# Shaping a nanobody to the Enterocin A immunity protein

The target is the Enterocin A immunity protein, or possibly one domain of it.

Target sequence: MGIQNEICTDLLDELNIVKDSDETIMTLKVKNAINEIINRRSYPSHFTNDDIERDLKKLYSNIHDLALYDYNQIGAEGQTSHSSNGTSRTWKDREDCLKGVFAWAGF

Starting nanobody: QVQLQESGGGLVQAGGSLRLSCAASGSTSSIILMGWYRQAPGKQRELVAVIQDTGTVYADSVKGRFTISRDNAKNTVYLQMDSLRPEDTAVYYCNAFASGPLFADYWGQGTQVTVSS

The predicted pose of the binder on its target:
Amino acid sequence: MGIQNEICTDLLDELNIVKDSDETIMTLKVKNAINEIINRRSYPSHFTNDDIERDLKKLYSNIHDLALYDYNQIGAEGQTSHSSNGTSRTWKDREDCLKGVFAWAGF
Amino acid sequence: QVQLQESGGGLVQAGGSLRLSCAASGSTSSIILMGWYRQAPGKQRELVAVIQDTGTVYADSVKGRFTISRDNAKNTVYLQMDSLRPEDTAVYYCNAFASGPLFADYWGQGTQVTVSS
């Protein structure tokens, strides 16, 4: 039903994640991605939970990609600290996940 | 709406133990994660442990010393803290993340844990 469960289920399936601790890590990353996107959207105070959920479903790819990006960063952090050329790619790739996510401008 | 009620903080000698409790009430069926975060003076709040059903995640600094557990009948999570060190001194916050109609983090008021050397 909810976007959190949909994205988390999809990511667990995509990565074939079966270990309980890894499932919990993914759930945490999806939670953090949703919270960051809600903060950026700055929904009006009159928005209901259904309004917010409906908008978040339109932002499925942003949430999915951001959570996936942050999940993969856990495994890559030890490597990139010894790699001199990784900085621009990592930084730009994360911001690509947030492309088109602006403060709500309407109603 | 979820309300969180924490207990169990205090002053303890290094090497000692404490058990924190956090009881959740209200719309608890929407909770998908519960856990503990901590914040030492001058530092950012950091994850200590989270639990989802049977899956658990711990910060590296507490692995093997802290155990998170949950009593589903009481909607209560516990943090058993053993082999405490002075660097564990912080305000510990209970957290619940709810999914469904409202995506929200709920936070307890925090409980001080002070570990003296």
């Amino acid at each position: 039903m909810g976007i959190q469960n949909e994205i988390c289920t999809d990511l667990l399936d995509e990565l074939n994640i079966v270990k309980d601790s890894d499932e919990t890590i993914m759930t945490l990353k999806v939670k953090n991605a949703i919270n960051e996107i809600i903060n950026r959207r700055s929904y009006p105070s009159h928005f209901t939970n259904d309004d917010i959920e409906r908008d978040l479903k339109k932002l499925y790819s942003n949430i999915h990609d951001l959570a996936l990006y942050d999940y993969n960063q856990i495994g890559a952090e030890g490597q990139t600290s010894h790699s001199s050329n990784g900085t621009s790619r990592t930084w730009k790739d994360r911001e690509d996940c947030l492309k088109g996510v602006f403060a709500w401008a309407g109603f | 709406q979820v309300q969180l009620q924490e207990s169990g903080g205090g002053l303890v000698q290094a090497g000692g133990s404490l058990r924190l409790s956090c009881a959740a009430s209200g719309s608890t069926s929407s909770i998908i994660l519960m856990g503990w975060y901590r914040q030492a003076p001058g530092k950012q709040r950091e994850l200590v442990a989270v639990i989802q059903d049977t899956g658990t995640v711990y910060a590296d600094s507490v692995k093997g010393r802290f155990t998170i557990s949950r009593d589903n009948a009481k909607n209560t999570v516990y943090l058993q803290m053993d082999s405490l060190r002075p660097e564990d001194t912080a305000v510990y916050y209970c957290n619940a993340f709810a999914s469904g109609p409202l995506f929200a983090d709920y936070w307890g008021q925090g409980t001080q844990v002070t570990v003296s050397s």

The site is almost entirely helical. The nanobody's CDR2 meets the target's D20 to T27, CDR1 touches its Q4, T27 and L28, and CDR3 reaches from its K31 and N35 to a patch around I3, I34 and L56. Numbering runs sequentially along each chain, without an antibody scheme.

All structures and binding effects here are computed, and none is a laboratory measurement. Every mutation is in the nanobody, and each mutant is built on and compared with the current lead, initially the starting design.

## CDR3 opposite the target's K31

Does D105G compromise binding? Yes, predicted binding falls sharply. D105, in CDR3, forms a salt bridge with the target's K31 and a hydrogen bond to its N35. Glycine has no side chain for either job, and the mutant has no reliable pose.

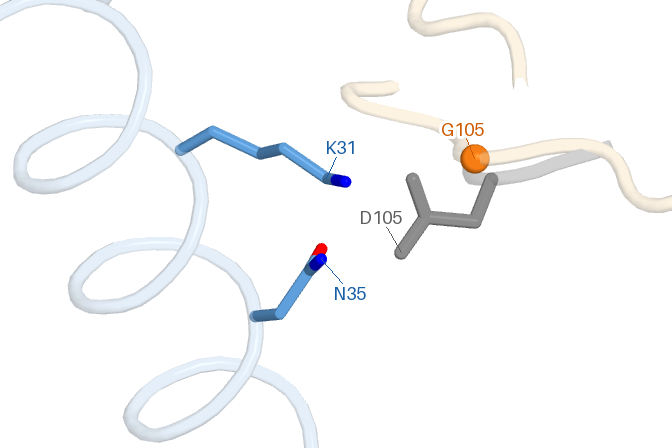
D105G overlaid on the earlier pose near the target's K31 and N35, with the old side chain gray, the new residue orange and the target blue. Here and below, any dashes link polar atoms that lie close in one sampled model; only those that persist from model to model count as bonds in the text.

Should we expect D105H to boost binding? No, expect a steep decline. Histidine can form hydrogen bonds, but it lacks the negative charge that complements the target's K31. That may be why the complex becomes uncertain.

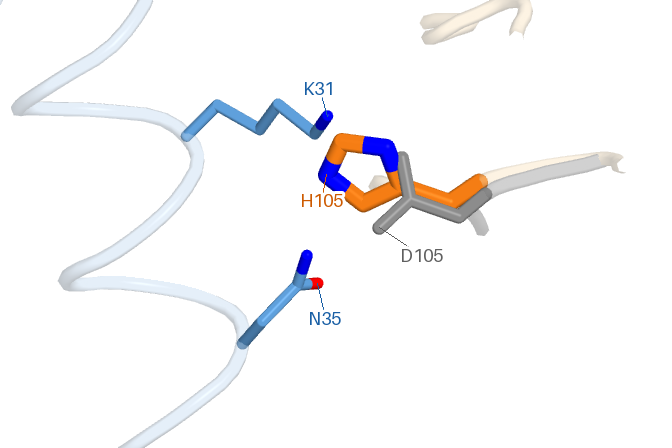
D105H overlaid on the earlier pose, by the target's K31 and N35.

If we introduce F97R and P101R, what happens to binding? It is predicted to drop heavily. In CDR3, F97 rests against the target's K31 and P101 against its N49. No convincing pose remains. Arginine beside lysine could be repulsive, but the two mutations cannot be separated.

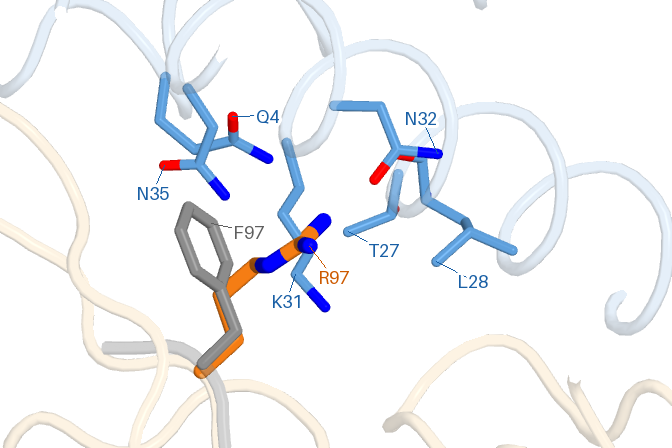
F97R overlaid on the earlier pose, near the target's Q4, K31 and N35.

## Along the edges of the site

Do V57H and S99Q compromise binding? No, predicted binding is essentially intact. In CDR2, V57 lies against the target's T24 and I25, while histidine keeps only I25. In CDR3, S99 grazes the target's Q4, and glutamine brushes G2 and N5 instead. These positions seem fairly tolerant, but the pair is not kept.

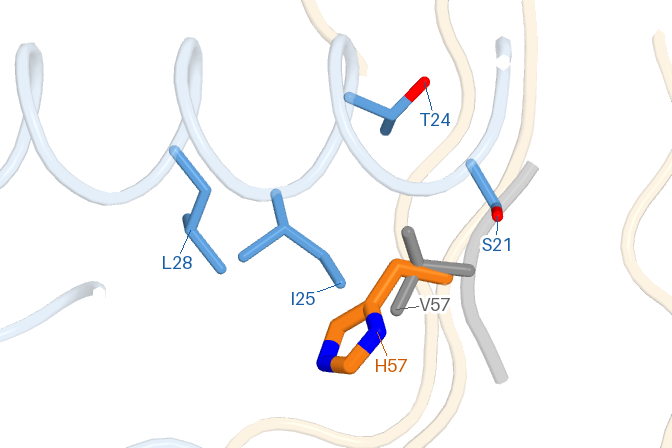
V57H beside the target's T24 and I25.

Should we expect P101N to boost binding? No, a decline is likely. The nanobody's proline sits against the target's N49, and with asparagine the pose is unclear. Proline restricts the backbone, so it may help shape CDR3.

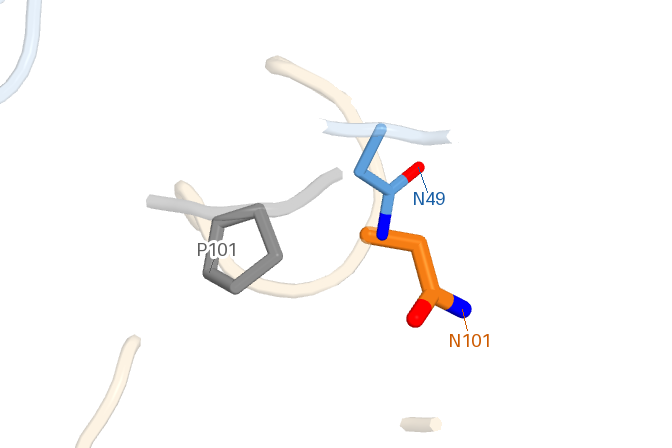
P101N overlaid on the earlier pose, next to the target's N49.

What happens to binding with T54G? In the prediction, it stays about level. T54, in CDR2, hydrogen-bonds to the target's D20, which glycine only skims. That bond appears dispensable, and the current lead stays as it is.

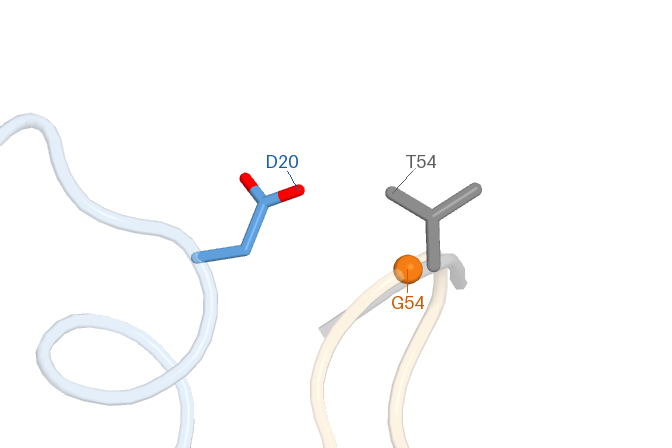
T54G opposite the target's D20.

## The central contacts of CDR3

Does F97N compromise binding? Yes, the predicted loss is large. The phenylalanine ring lies against the target's K31, whose long hydrocarbon stem suits a broad nonpolar neighbor. Small, polar asparagine probably cannot supply that surface, and no dependable pose emerges.

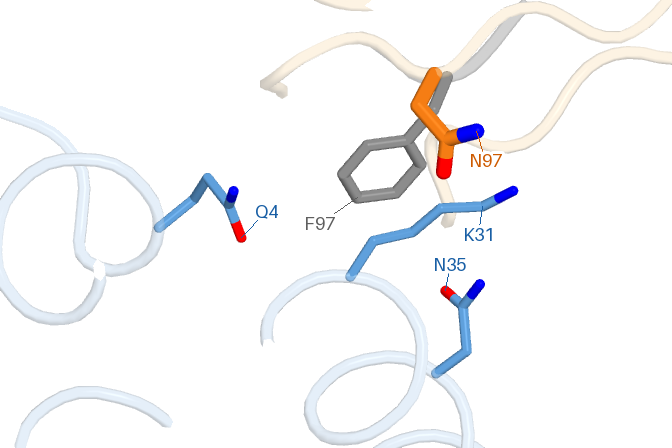
F97N overlaid on the earlier pose, near the target's Q4, K31 and N35.

Should we expect F103G to boost binding? No, expect a severe drop. F103 nestles among the target's I3, Q4, I34, E53 and L56. Glycine would leave this partly hydrophobic pocket empty, a likely reason the mutant cannot be placed with confidence.

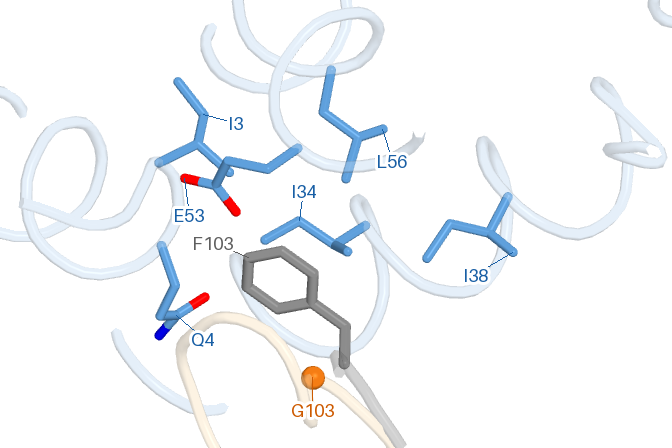
F103G overlaid on the earlier pose, among the target's I3, I34, E53 and L56.

Suppose we make N95S: what happens to binding? Computed binding decreases markedly. N95 hydrogen-bonds to the target's K31. Serine is also polar but may be too short to reach, and the binding mode is left unresolved.

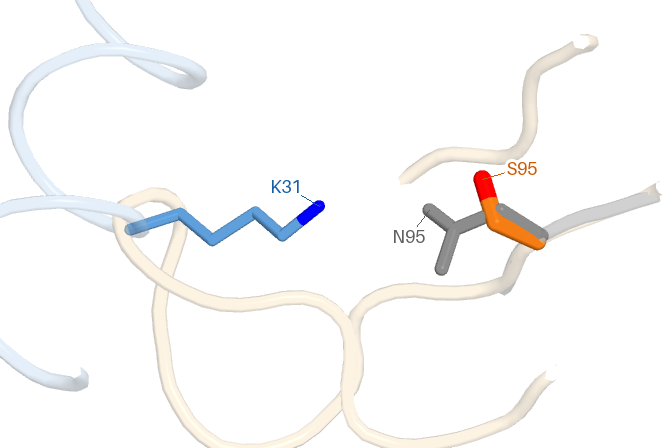
N95S overlaid on the earlier pose, by the target's K31.

Does D105N compromise binding? Yes, predicted binding weakens, though less than with glycine or histidine. Asparagine keeps aspartate's shape and can hydrogen-bond, but cannot form the salt bridge to the target's K31. The pose is again uncertain. The comparison suggests that both shape and charge count.

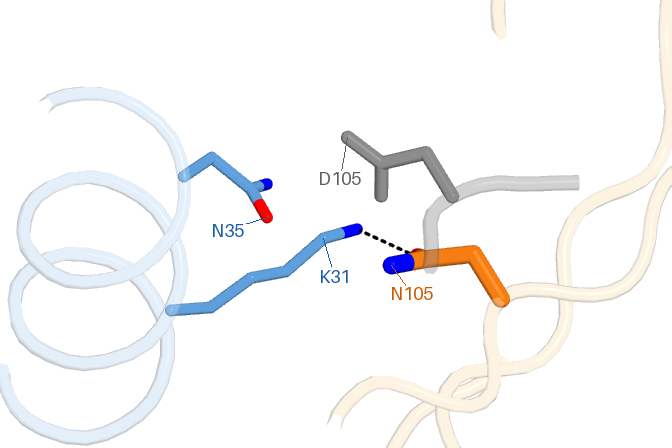
D105N near the target's K31 and N35.

## Across the three loops

Should we expect T56N with F97Y to boost binding? No, the prediction is far weaker, with no trustworthy pose. The nanobody's T56 only grazes the target's S21 and T24, while tyrosine adds a hydroxyl to the ring that lay against its K31. The hydroxyl may fit poorly, but either mutation could be responsible.

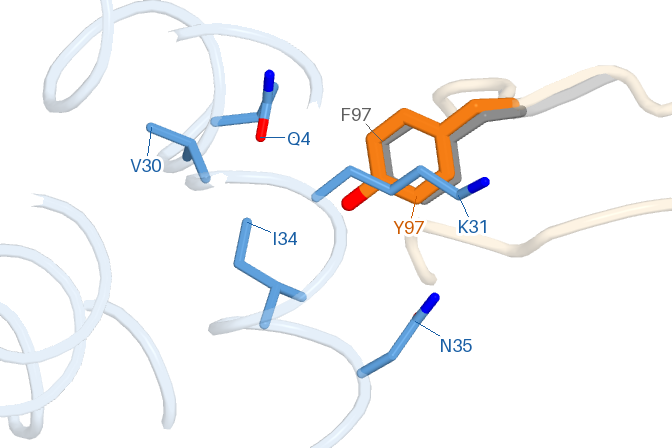
F97Y overlaid on the earlier pose, near the target's K31, I34 and N35.

What happens to binding if L33N and F97W go in together? It is predicted to fall a long way, and the pose becomes doubtful. L33, in CDR1, covers the target's T27 and L28, a surface that suits leucine better than polar asparagine. Tryptophan meanwhile enlarges the ring beside the target's K31. This mutant alone cannot apportion the loss.

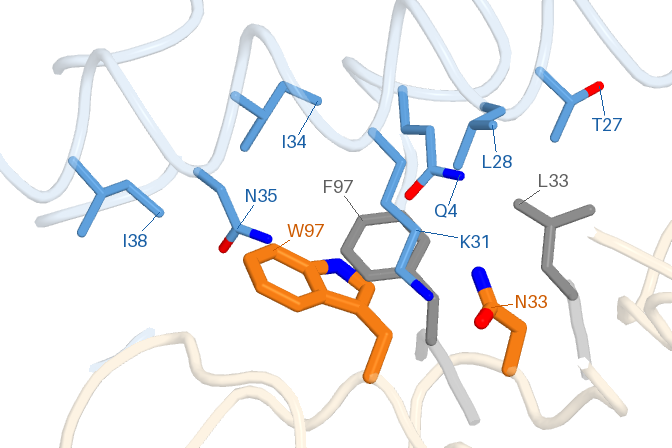
F97W and L33N with the target's T27, L28, K31 and N35.

Do T54K and F103Y compromise binding? No, they are predicted to strengthen it, and this mutant becomes the current lead. K54 gives up threonine's hydrogen bond and hardly meets the target's D20. Y103 keeps phenylalanine's contacts, adds the target's I38, and hydrogen-bonds to its E53 and the backbone of I3. A ring with a polar tip suits this mixed pocket, making tyrosine the likelier contributor, though it is not tested alone.

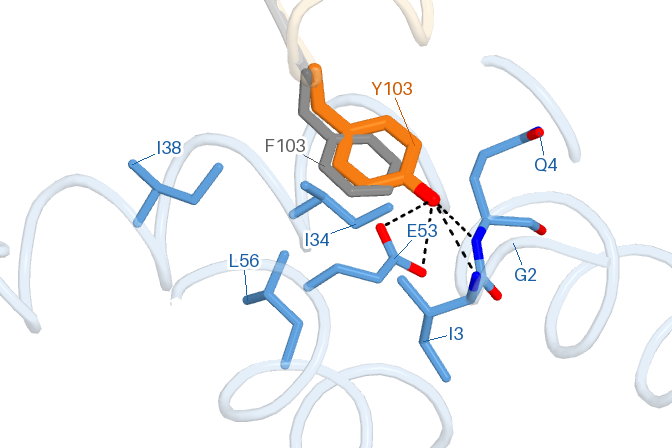
F103Y among the target's I3, I34, I38, E53 and L56.

Should we expect F97W by itself to boost binding? Yes, a boost is predicted, and the mutation is carried forward. Where phenylalanine touched the target's K31, tryptophan also reaches Q4, I34 and N35, and hydrogen-bonds to N35. The nanobody's Y37 gains a hydrogen bond to K31 too. The broader ring seems to fill the space better. This casts suspicion on L33N in the earlier pair, although the background has since changed.

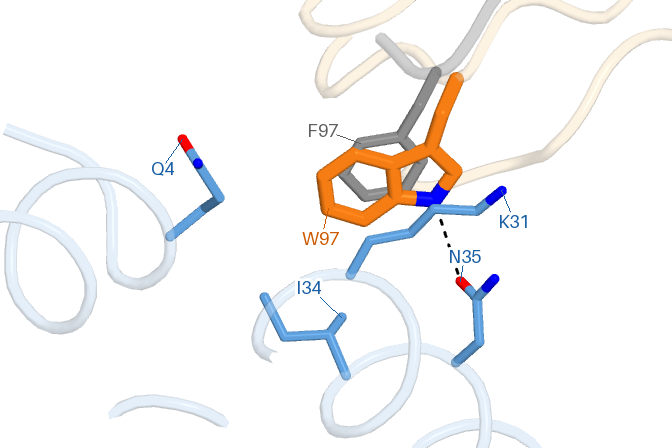
F97W against the target's Q4, K31, I34 and N35.

If we introduce L102G, what happens to binding? Predicted binding increases, giving a new current lead. Glycine keeps this CDR3 position's backbone hydrogen bond to the target's N49 but loses leucine's contact with I52. The hydrogen bonds from the nanobody's Y37 to K31 and from its P101 backbone to N49 also disappear. The contacts do not explain the gain; perhaps glycine lets the loop turn more easily.

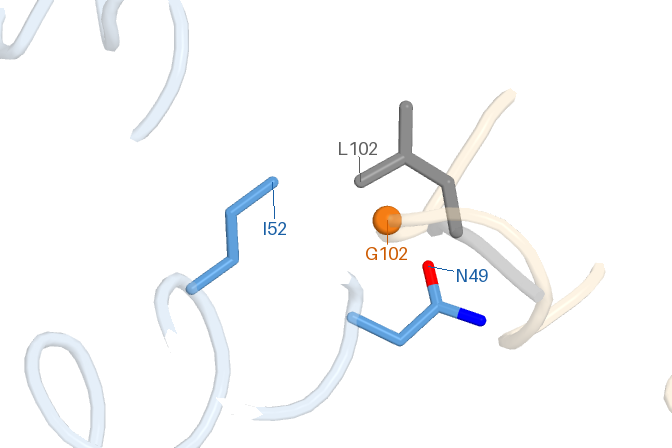
L102G beside the target's N49 and I52.

## The helix from the target's D20 to N35, and the adjoining pocket

Does L33Y compromise binding? Yes, the modelled loss is large. Like leucine, tyrosine touches the target's T27, L28 and K31, and it even adds a hydrogen bond to K31. But the nanobody's W97 and D105 both lose their hydrogen bonds to the target's N35, and W97 no longer rests against it. The bulkier ring may push the neighboring contacts out of line.

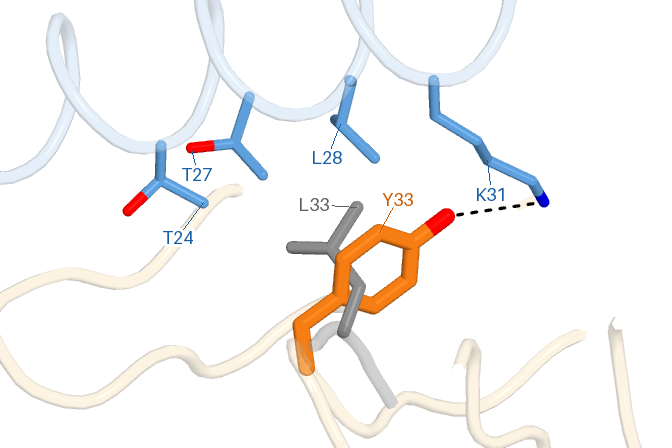
L33Y against the target's T27, L28 and K31.

Should we expect V57W and Y103F to boost binding? No, expect a decline. W57 touches the target's T24 and I25 as valine did, and the nanobody's Q52 gains contact with T24. F103 stays in the pocket but loses both its contact and its hydrogen bond with the target's E53. That fits a useful role for the tyrosine hydroxyl, though V57W may share the blame.

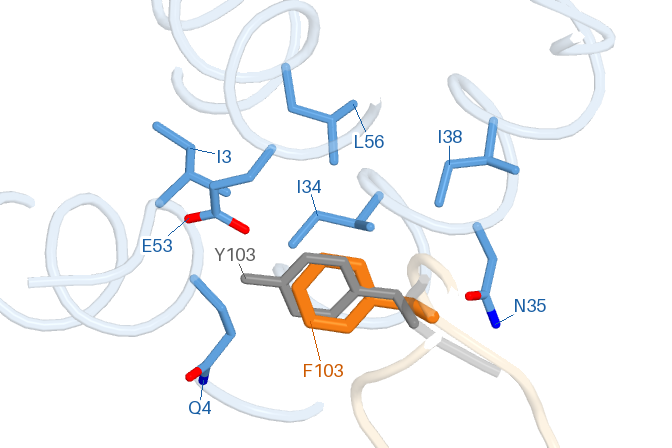
Y103F among the target's I3, I34, I38, E53 and L56.

What happens to binding with G55P? It is predicted to decrease sharply. The backbone hydrogen bond from this CDR2 position to the target's T24 survives, and both P55 and K54 now lie against its D20. The contacts alone do not account for the loss. Proline may strain a turn that needs glycine's freedom.

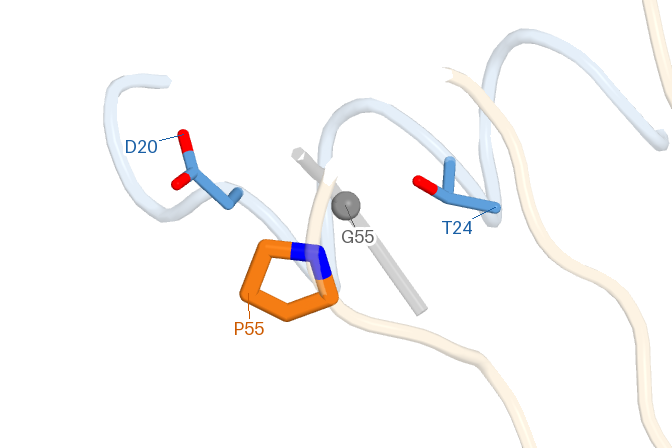
G55P by the target's D20 and T24.

Does D105Y compromise binding? Yes, predicted binding suffers badly. Tyrosine lies against the target's K31 and N35 and hydrogen-bonds to both, but the salt bridge is gone. As with the other replacements here, the missing negative charge is a likely cause.

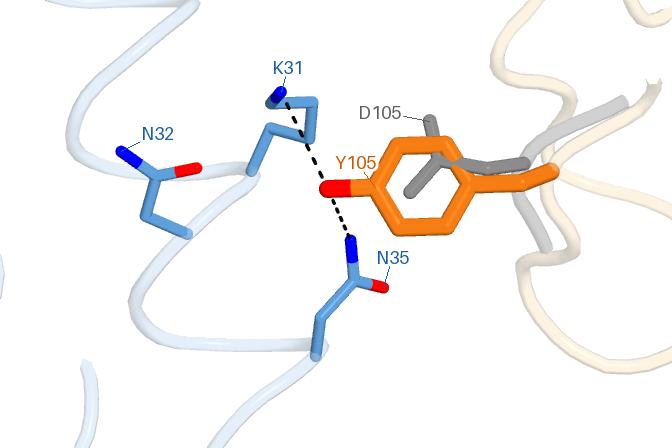
D105Y with the target's K31, N32 and N35.

## What this target asks of a binder

The best design overall carries T54K, F97W, L102G and F103Y. It is predicted to bind far better than the starting nanobody, with a confidently modelled interface.

Final nanobody: QVQLQESGGGLVQAGGSLRLSCAASGSTSSIILMGWYRQAPGKQRELVAVIQDKGTVYADSVKGRFTISRDNAKNTVYLQMDSLRPEDTAVYYCNAWASGPGYADYWGQGTQVTVSS

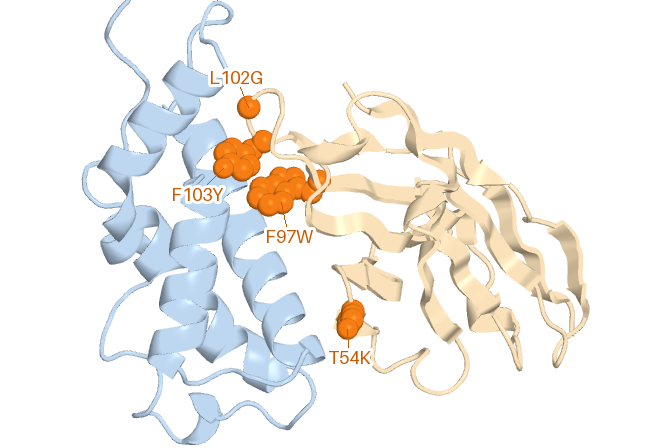
The final complex, with the target pale blue, the nanobody pale orange and the side chains that differ from the start as orange spheres.

The predictions favor a binder organized around the target's K31 and N35. They prefer aspartate at nanobody position 105 for its charge, tryptophan at 97 for broad contact and a hydrogen bond, and asparagine over serine at 95. The pocket lined by the target's I3, I34, I38 and L56 calls for an aromatic ring at 103, probably best as tyrosine reaching the target's E53.

Around that core, the predictions favor leucine at 33 over the target's T27 and L28, glycine at 55 and 102, and proline at 101. Position 54 looks permissive, as 57 and 99 may be.

They argue against neutralizing 105, shrinking 97 or 103, putting a bulky ring at 33, or stiffening 55. An added contact appears to be poor compensation for disturbing the interactions with the target's K31 and N35.